# Antibody Fv design against bacterial YdfA

Target, YdfA: MDEERVFSLSYEQLTRFAERRIRECNLDSQGAIYLCESAKAGAVLIFWHELAINGYASMNAIKRQELIDADFQRLRKLIWPEDDR

Starting Fv, numbered sequentially along each chain: VH: EVQLQESGPSLVKPSQTLSLTCSVTGDSFEFNVWSWIRKFPGNKLEYMGYIFYNDKTEYHPSLKSRISITRDTSKNQHYLQLSSVTTEDTATYYCANFLLGYWGEGTLVTVSA VL: DIVLTQSPATLSVTPGDSVSLSCRASQSVSNYLHWYQQKSHESPRLLIKYATTLESGIPSRFSGSGSGTDFTLSINSVETEDFGMYFCQQLGGDPVTFGGGTKLEIK

Predicted complex (target, then binder):
């Protein structure tokens, strides 16, 4: 079995990359197009979250979880606003 | 990892209301969009409608007067009701997520006097 | 409604042949076009999303091309497990619609 290769990104870099991809989706659209675009953006958010929670190997878990939760809610609102007017 | 299962009667009489339930397991996202599709004899597929995370619905225009899609998030279920059925509503009914990456097994519903 | 016309209706081939299936939209759907496979007594399976993106777990012998109104699903070296129905679906206009399907069958 091959050895695992290690690379690093800061949490801030990872979050910026995710936000960029989410904002590139056409989330101002409506109907079926919006549902397609929000599904794409949602996949980015889910992947970012998985990387974020697994990337905290040596950090204060409670403090970092609060940060991750705050950014998750902020990014989620870019995709699915609370009000659908 | 997401599994869907349709349930309901397999035989419905004309003029009655067809009622089906979709039970979803393995999905924890409240913002999923769930849909109903039917396959007619002869392999024609029709996208019937869907329900959003905020209970907004979108229906195929030809069904809009007869269709209702609802959900119960506490049971992780969504429901199809199609009123005033005729023999032309005989089909295999599927529930699925909006993008149709996850489909139920389908249930054949026959409308017959 | 946006009409999707699939051709041919039936395609008879020998395993090992390479084939192309056509889907034409009555108006532009951009890249919001998906391809599904449905074998007898099974639920449809997503193959290609957004015209060209291969779904995870789908063999690389499947590929999609096109945008706008003309789309193609290609199968390089058909295997016996590939026989069945193939449907295109557009999500670029409301309501969402499907094509009439192409049956891929053994010669």

All structures and binding changes here are computed predictions, not measurements.

## The target's acidic tail and the light-chain loops

The first mutant puts arginine in place of heavy-chain H:Asn54 and tyrosine in place of light-chain L:Gly92, and predicted binding worsens. H:Asn54, in CDR-H2, hydrogen-bonds to Asp84 (unprefixed residues are the target's), while L:Gly92, in CDR-L3, only grazes Ile33. The mutant cannot be placed reliably on the target, and either replacement could be responsible.

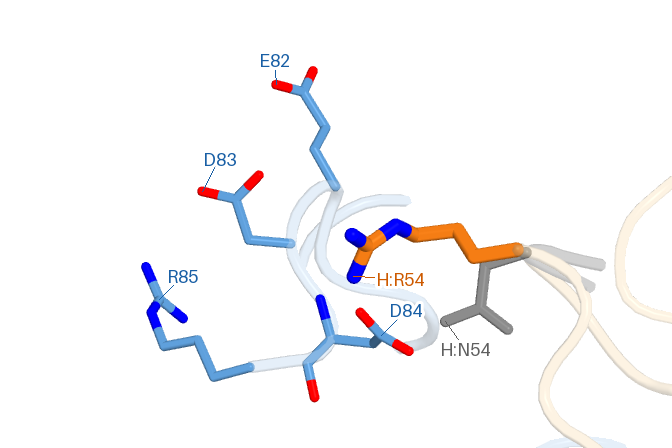
Arginine in place of H:Asn54, overlaid on the earlier pose near Glu82, Asp83, Asp84 and Arg85, with the old side chain gray, the new one orange and target residues blue. Dashes in these pictures mark polar contacts in a single prediction; the discussion ignores those that don't recur across predictions.

The mutant with tyrosine in place of L:Asp94 is predicted to bind the target far worse. This CDR-L3 aspartate hydrogen-bonds to the backbone of Ala32, near the start of a helix. With tyrosine the binding mode becomes uncertain, perhaps because a large ring does not fit so close to the target's main chain.

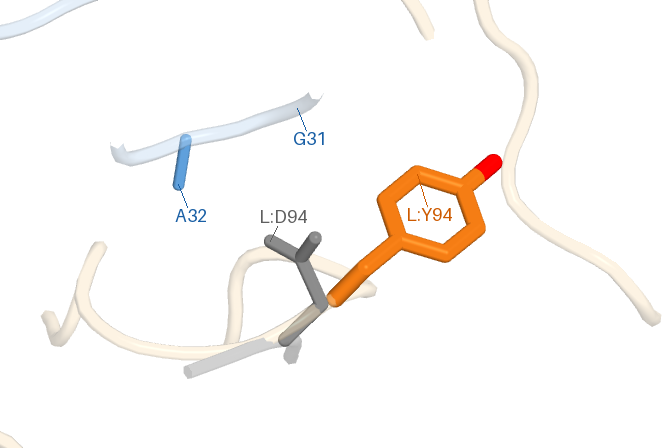
Tyrosine in place of L:Asp94, beside Gly31 and Ala32.

With methionine in place of L:Tyr32, the modelled Fv seems to bind much less strongly than the best design so far. The CDR-L1 tyrosine rests against Ile33 and Cys36 and hydrogen-bonds to Glu37. Methionine offers neither a flat ring nor a hydroxyl, which may be why no dependable complex emerges.

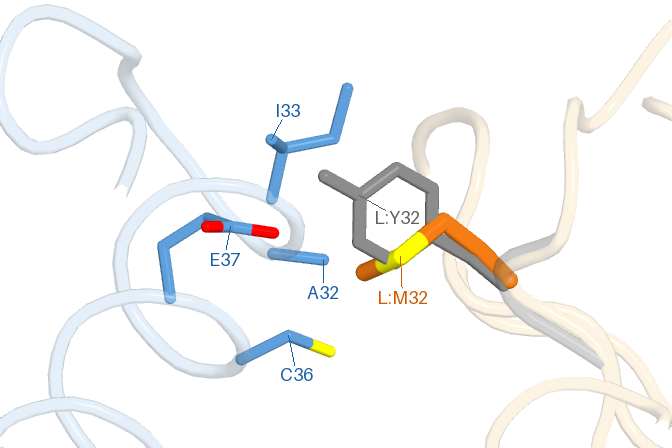
Methionine in place of L:Tyr32, overlaid on the earlier pose near Ala32, Ile33, Cys36 and Glu37.

Glutamine in place of H:Asn54, together with isoleucine in place of L:Leu91, probably gives an equally good binder in the model. Glutamine trades the bond to Asp84 for contact with Asp83 and a hydrogen bond to its backbone. Isoleucine, in CDR-L3, touches Cys36 as leucine does. Elsewhere H:Phe52 gains contact with Trp80 and H:Leu99 with Leu35, but there is no net benefit, and the starting design stays.

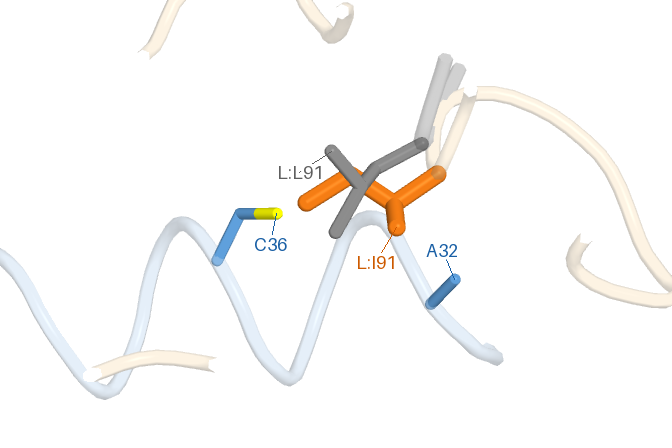
Isoleucine in place of L:Leu91, near Ala32 and Cys36.

## Aromatic side chains at Leu35, Glu37 and Arg76

Leucine in place of H:Tyr50 presumably makes the binder far inferior to the best design so far in predicted binding. The CDR-H2 tyrosine lies against Leu35, and without it the Fv has no well-defined placement. Leucine is hydrophobic too, so the ring's reach or shape probably matters.

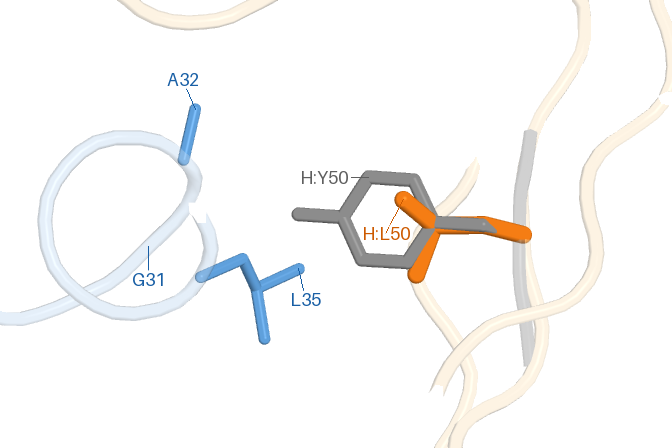
Leucine in place of H:Tyr50, overlaid on the earlier pose near Gly31, Ala32 and Leu35.

With phenylalanine in place of L:Tyr32, predicted binding worsens sharply. The ring that meets Ile33 and Cys36 remains, and only the hydroxyl that bonds to Glu37 is removed, yet the pose becomes unreliable. Taken with methionine, this suggests that the hydrogen bond is an important anchor.

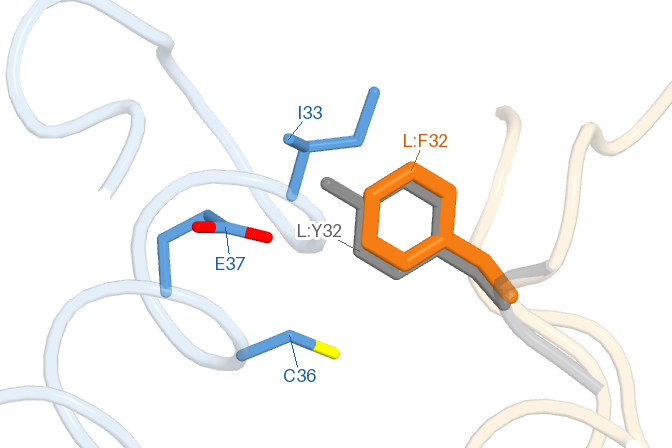
Phenylalanine in place of L:Tyr32, overlaid on the earlier pose near Ile33, Cys36 and Glu37.

The mutant with tyrosine in place of H:Phe31 is predicted to bind the target better. Both rings, in CDR-H1, sit against Arg76 and Trp80, but tyrosine adds a hydrogen bond to Arg76. Gaining a polar contact while keeping the aromatic surface plausibly explains the benefit. This becomes the best design so far.

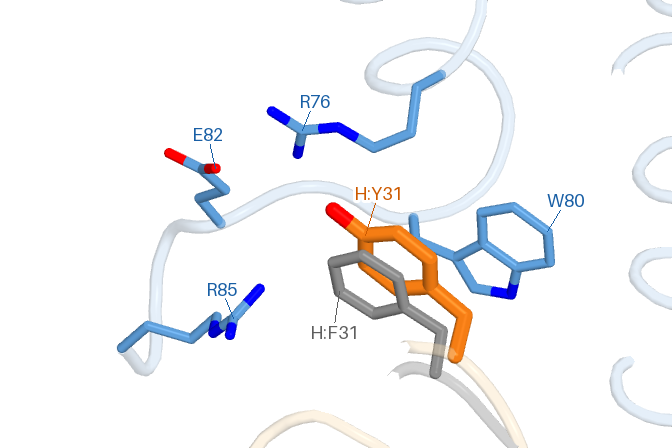
Tyrosine in place of H:Phe31, among Arg76, Trp80, Glu82 and Arg85.

With glutamate in place of H:Tyr31 and serine in place of L:Gly92, the computed binding seems much weaker than that of the best design so far. No trustworthy pose remains. Glutamate could in principle pair with Arg76, but it gives up the ring against that residue and Trp80, while serine adds a side chain beside Ile33. Their effects cannot be separated, and H:Tyr31 stays.

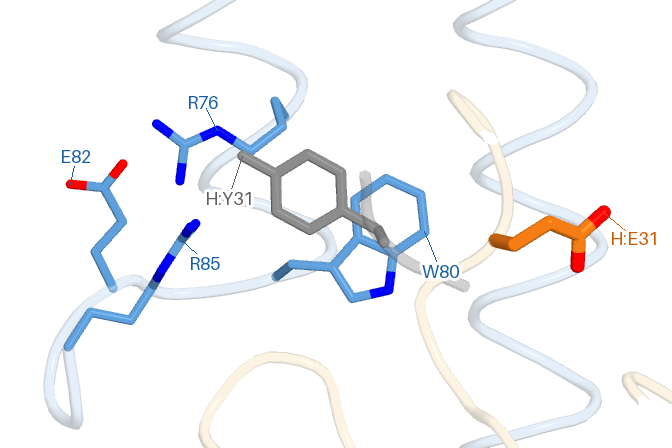
Glutamate in place of H:Tyr31, overlaid on the earlier pose near Arg76, Trp80, Glu82 and Arg85.

## Cys36 and the CDR-H3 loop

The mutant with valine in place of L:Leu91 is probably a weaker binder than the best design so far, according to the prediction. Valine still touches Cys36, and H:Leu99 gains contact with Leu35 and Cys36, so the contacts alone do not explain the loss. The shorter side chain may fill the space less well.

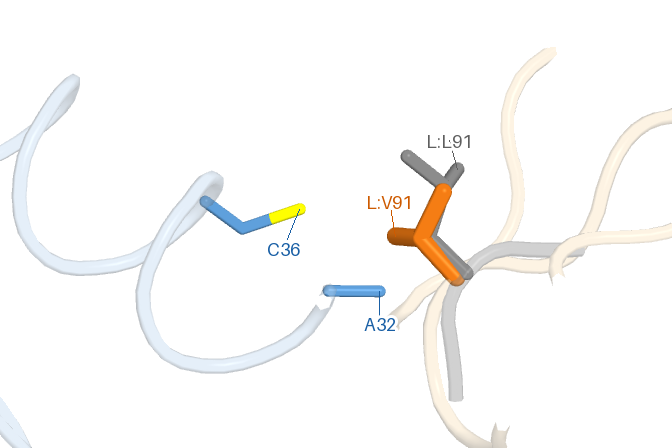
Valine in place of L:Leu91, near Ala32 and Cys36.

Tyrosine in place of L:Leu91 presumably leaves the binder far inferior in modelled binding. Where leucine nestles against Cys36, tyrosine yields no convincing complex. With isoleucine tolerated in a double mutant and valine worse, the space appears to suit an aliphatic side chain of about leucine's size.

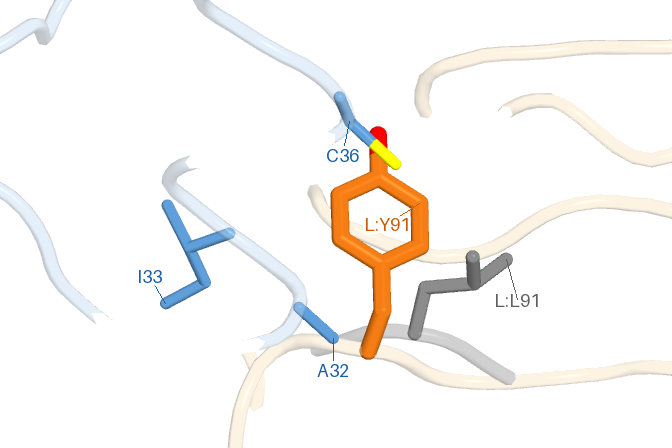
Tyrosine in place of L:Leu91, near Ala32, Ile33 and Cys36.

With asparagine in place of H:Leu100, predicted binding improves. Neither residue makes steady contact with the target, so contacts offer no explanation, though an indirect effect on the shape of CDR-H3 is possible. H:Asn100 joins H:Tyr31 in the best design so far.

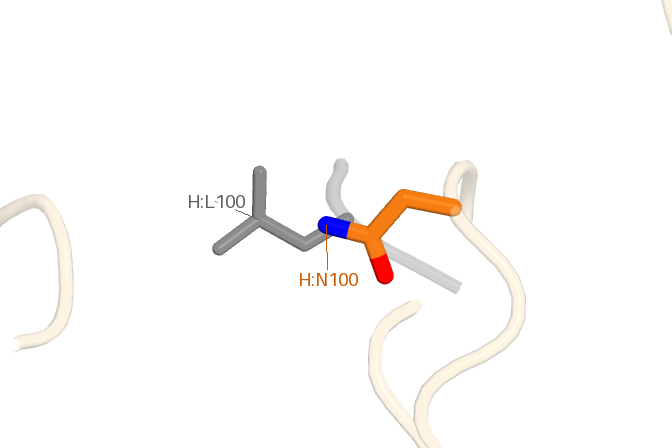
Asparagine in place of H:Leu100, with no target residue close enough to draw.

## CDR-L3 at the start of the helix

The mutant with valine in place of L:Asp94 is expected to bind the target far worse. In the best design so far, the aspartate touches Gly31 and hydrogen-bonds to the Ala32 backbone. Valine leaves the pose in doubt, as tyrosine does. Since valine is fairly small, its branched, nonpolar character may be what suits this exposed backbone poorly.

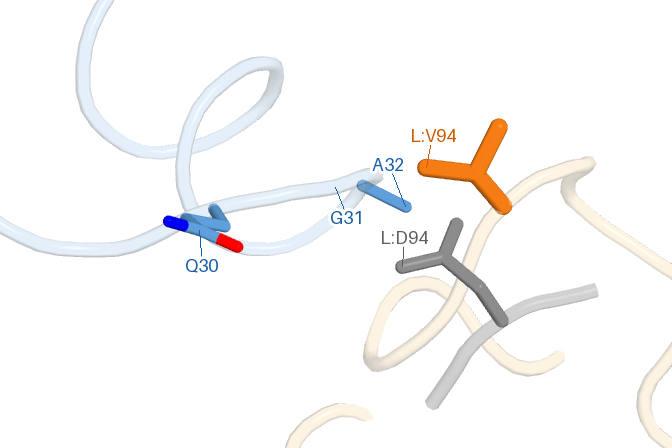
Valine in place of L:Asp94, near Gln30, Gly31 and Ala32.

With phenylalanine in place of L:Gly92, the Fv seems in the model to bind much less strongly than the best design so far. Glycine only brushes Ile33, yet replacing it alone is enough to unsettle the complex. There may be no room for a side chain, or the loop may need glycine's backbone freedom. Either could also account for the double mutants with tyrosine or serine here.

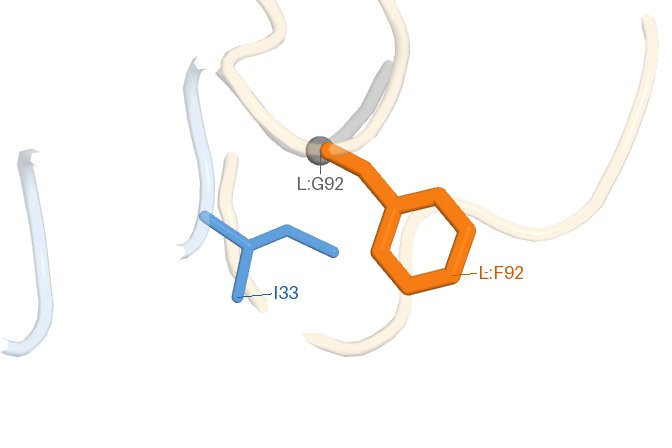
Phenylalanine in place of L:Gly92, beside Ile33.

## The acidic tail and the length of the helix

The mutant with arginine in place of H:Asn54 and valine in place of H:Leu99 is probably the stronger binder in the prediction. H:Asn54 by now only skims Glu82. Arginine lies along Glu82 and Asp83, hydrogen-bonds to the Glu82 backbone and forms a salt bridge with Asp84, a natural match for this acidic stretch. In CDR-H3, valine meets Leu35 and Cys36 where leucine touches Ala39.

Both replacements are carried forward, though neither can be credited alone. The result also suggests that tyrosine in place of L:Gly92 was the liability in the first mutant.

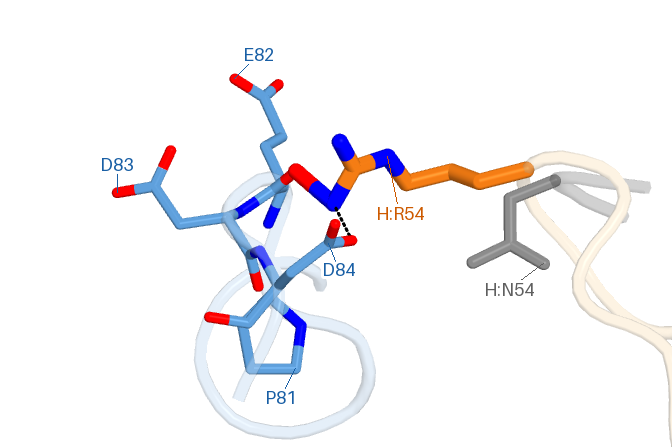
Arginine in place of H:Asn54, alongside Pro81, Glu82, Asp83 and Asp84.

Asparagine in place of both L:Tyr32 and L:Gly92 presumably makes the binder far inferior to the best design so far in computed binding. The Fv finds no reliable position. Asparagine can form hydrogen bonds, but is probably too short to reach Glu37 while covering Ile33 and Cys36 as tyrosine does. Losing the glycine beside Ile33 could be just as costly.

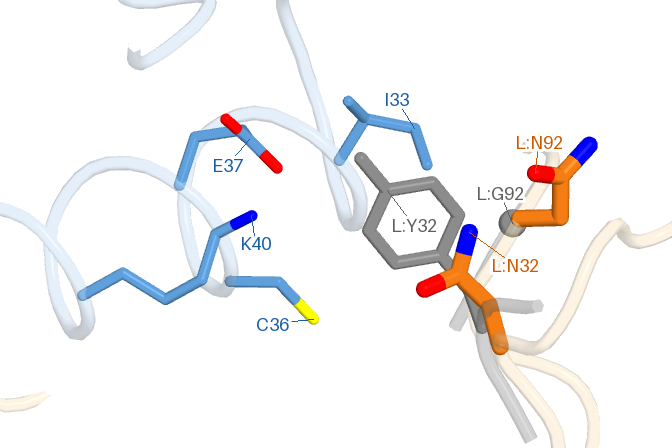
Asparagine in place of L:Tyr32 and L:Gly92, near Ile33, Cys36, Glu37 and Lys40.

With tryptophan in place of H:Val99, predicted binding worsens. Tryptophan keeps the contact with Cys36 but exchanges Leu35 for Ala39, and L:Tyr50 picks up a hydrogen bond to the Cys36 backbone. That bond evidently does not compensate, and compact valine may simply fit this face of the helix more closely.

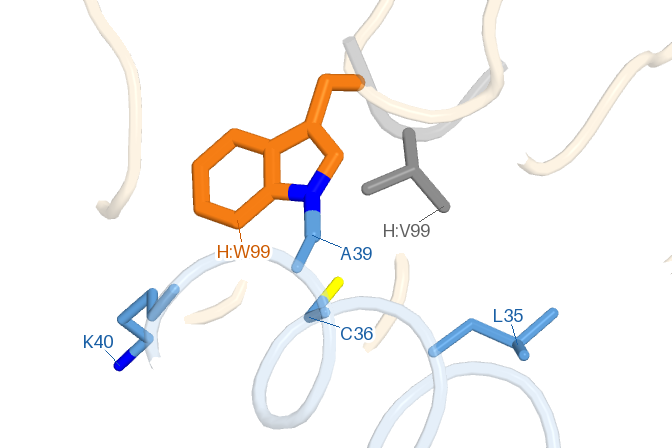
Tryptophan in place of H:Val99, near Leu35, Cys36, Ala39 and Lys40.

The mutant with serine in place of L:Asp94 is predicted to bind the target about as well as the best design so far. Serine loses the Gly31 contact and the backbone hydrogen bond, and only grazes Ala32. That bond therefore appears dispensable, and the losses with tyrosine and valine more likely reflect bulk or hydrophobicity. The aspartate is retained.

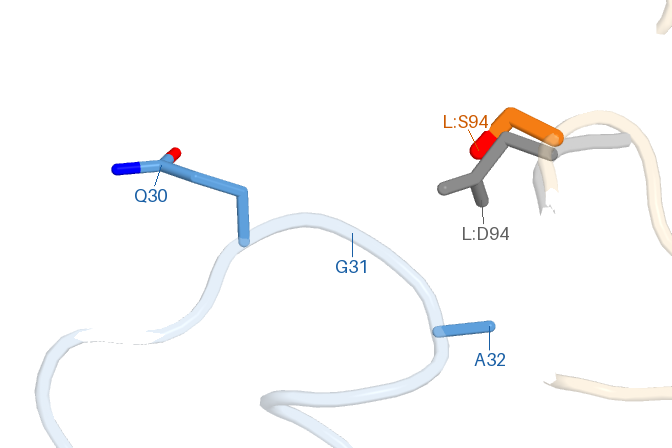
Serine in place of L:Asp94, near Gln30, Gly31 and Ala32.

## What YdfA wants from a binder

The best design overall carries H:Tyr31, H:Arg54, H:Val99 and H:Asn100, with the light chain unchanged. It is predicted to bind far better than the starting Fv, and its interface is modelled with confidence.

Final Fv: VH: EVQLQESGPSLVKPSQTLSLTCSVTGDSFEYNVWSWIRKFPGNKLEYMGYIFYRDKTEYHPSLKSRISITRDTSKNQHYLQLSSVTTEDTATYYCANFVNGYWGEGTLVTVSA VL: DIVLTQSPATLSVTPGDSVSLSCRASQSVSNYLHWYQQKSHESPRLLIKYATTLESGIPSRFSGSGSGTDFTLSINSVETEDFGMYFCQQLGGDPVTFGGGTKLEIK

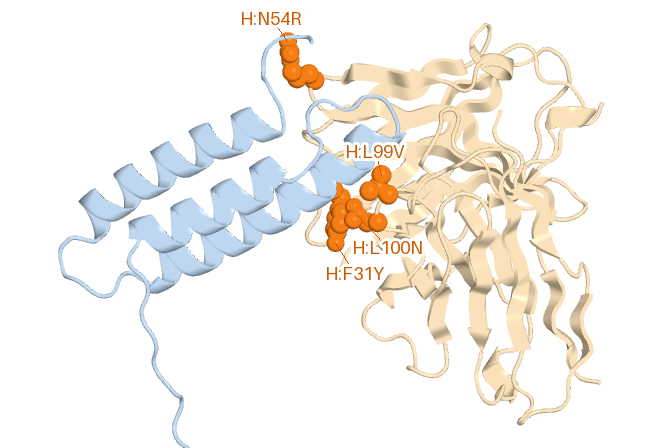
The final complex, with the target pale blue, the binder pale orange and side chains that differ from the start as orange spheres.

The predictions favor close hydrophobic cover of the helix bearing Leu35 and Cys36. Leu35 is met by H:Val33, H:Tyr50, H:Phe52, H:Phe98 and H:Val99, and Cys36 by H:Val99, L:Tyr32, L:Tyr50 and L:Leu91. Within this core they favor tyrosine over leucine at H:50, a compact aliphatic residue over tryptophan at H:99, and leucine or perhaps isoleucine at L:91. At L:32 they favor tyrosine, with its hydroxyl reaching Glu37.

Toward the target's tail, H:Tyr53 contacts Trp80 and the Pro81 backbone, and arginine at H:54 complements Glu82 through Asp84, although its benefit is seen only together with H:Val99. Tyrosine at H:31 and asparagine at H:100 each improve predicted binding, yet neither is among the final model's steady contacts.

In CDR-L3, the predictions favor glycine at L:92 and a small polar residue, aspartate or serine, at L:94. They argue against aromatic rings at L:91, L:92 or L:94, valine at L:91 or L:94, and any loss of the L:Tyr32 hydroxyl.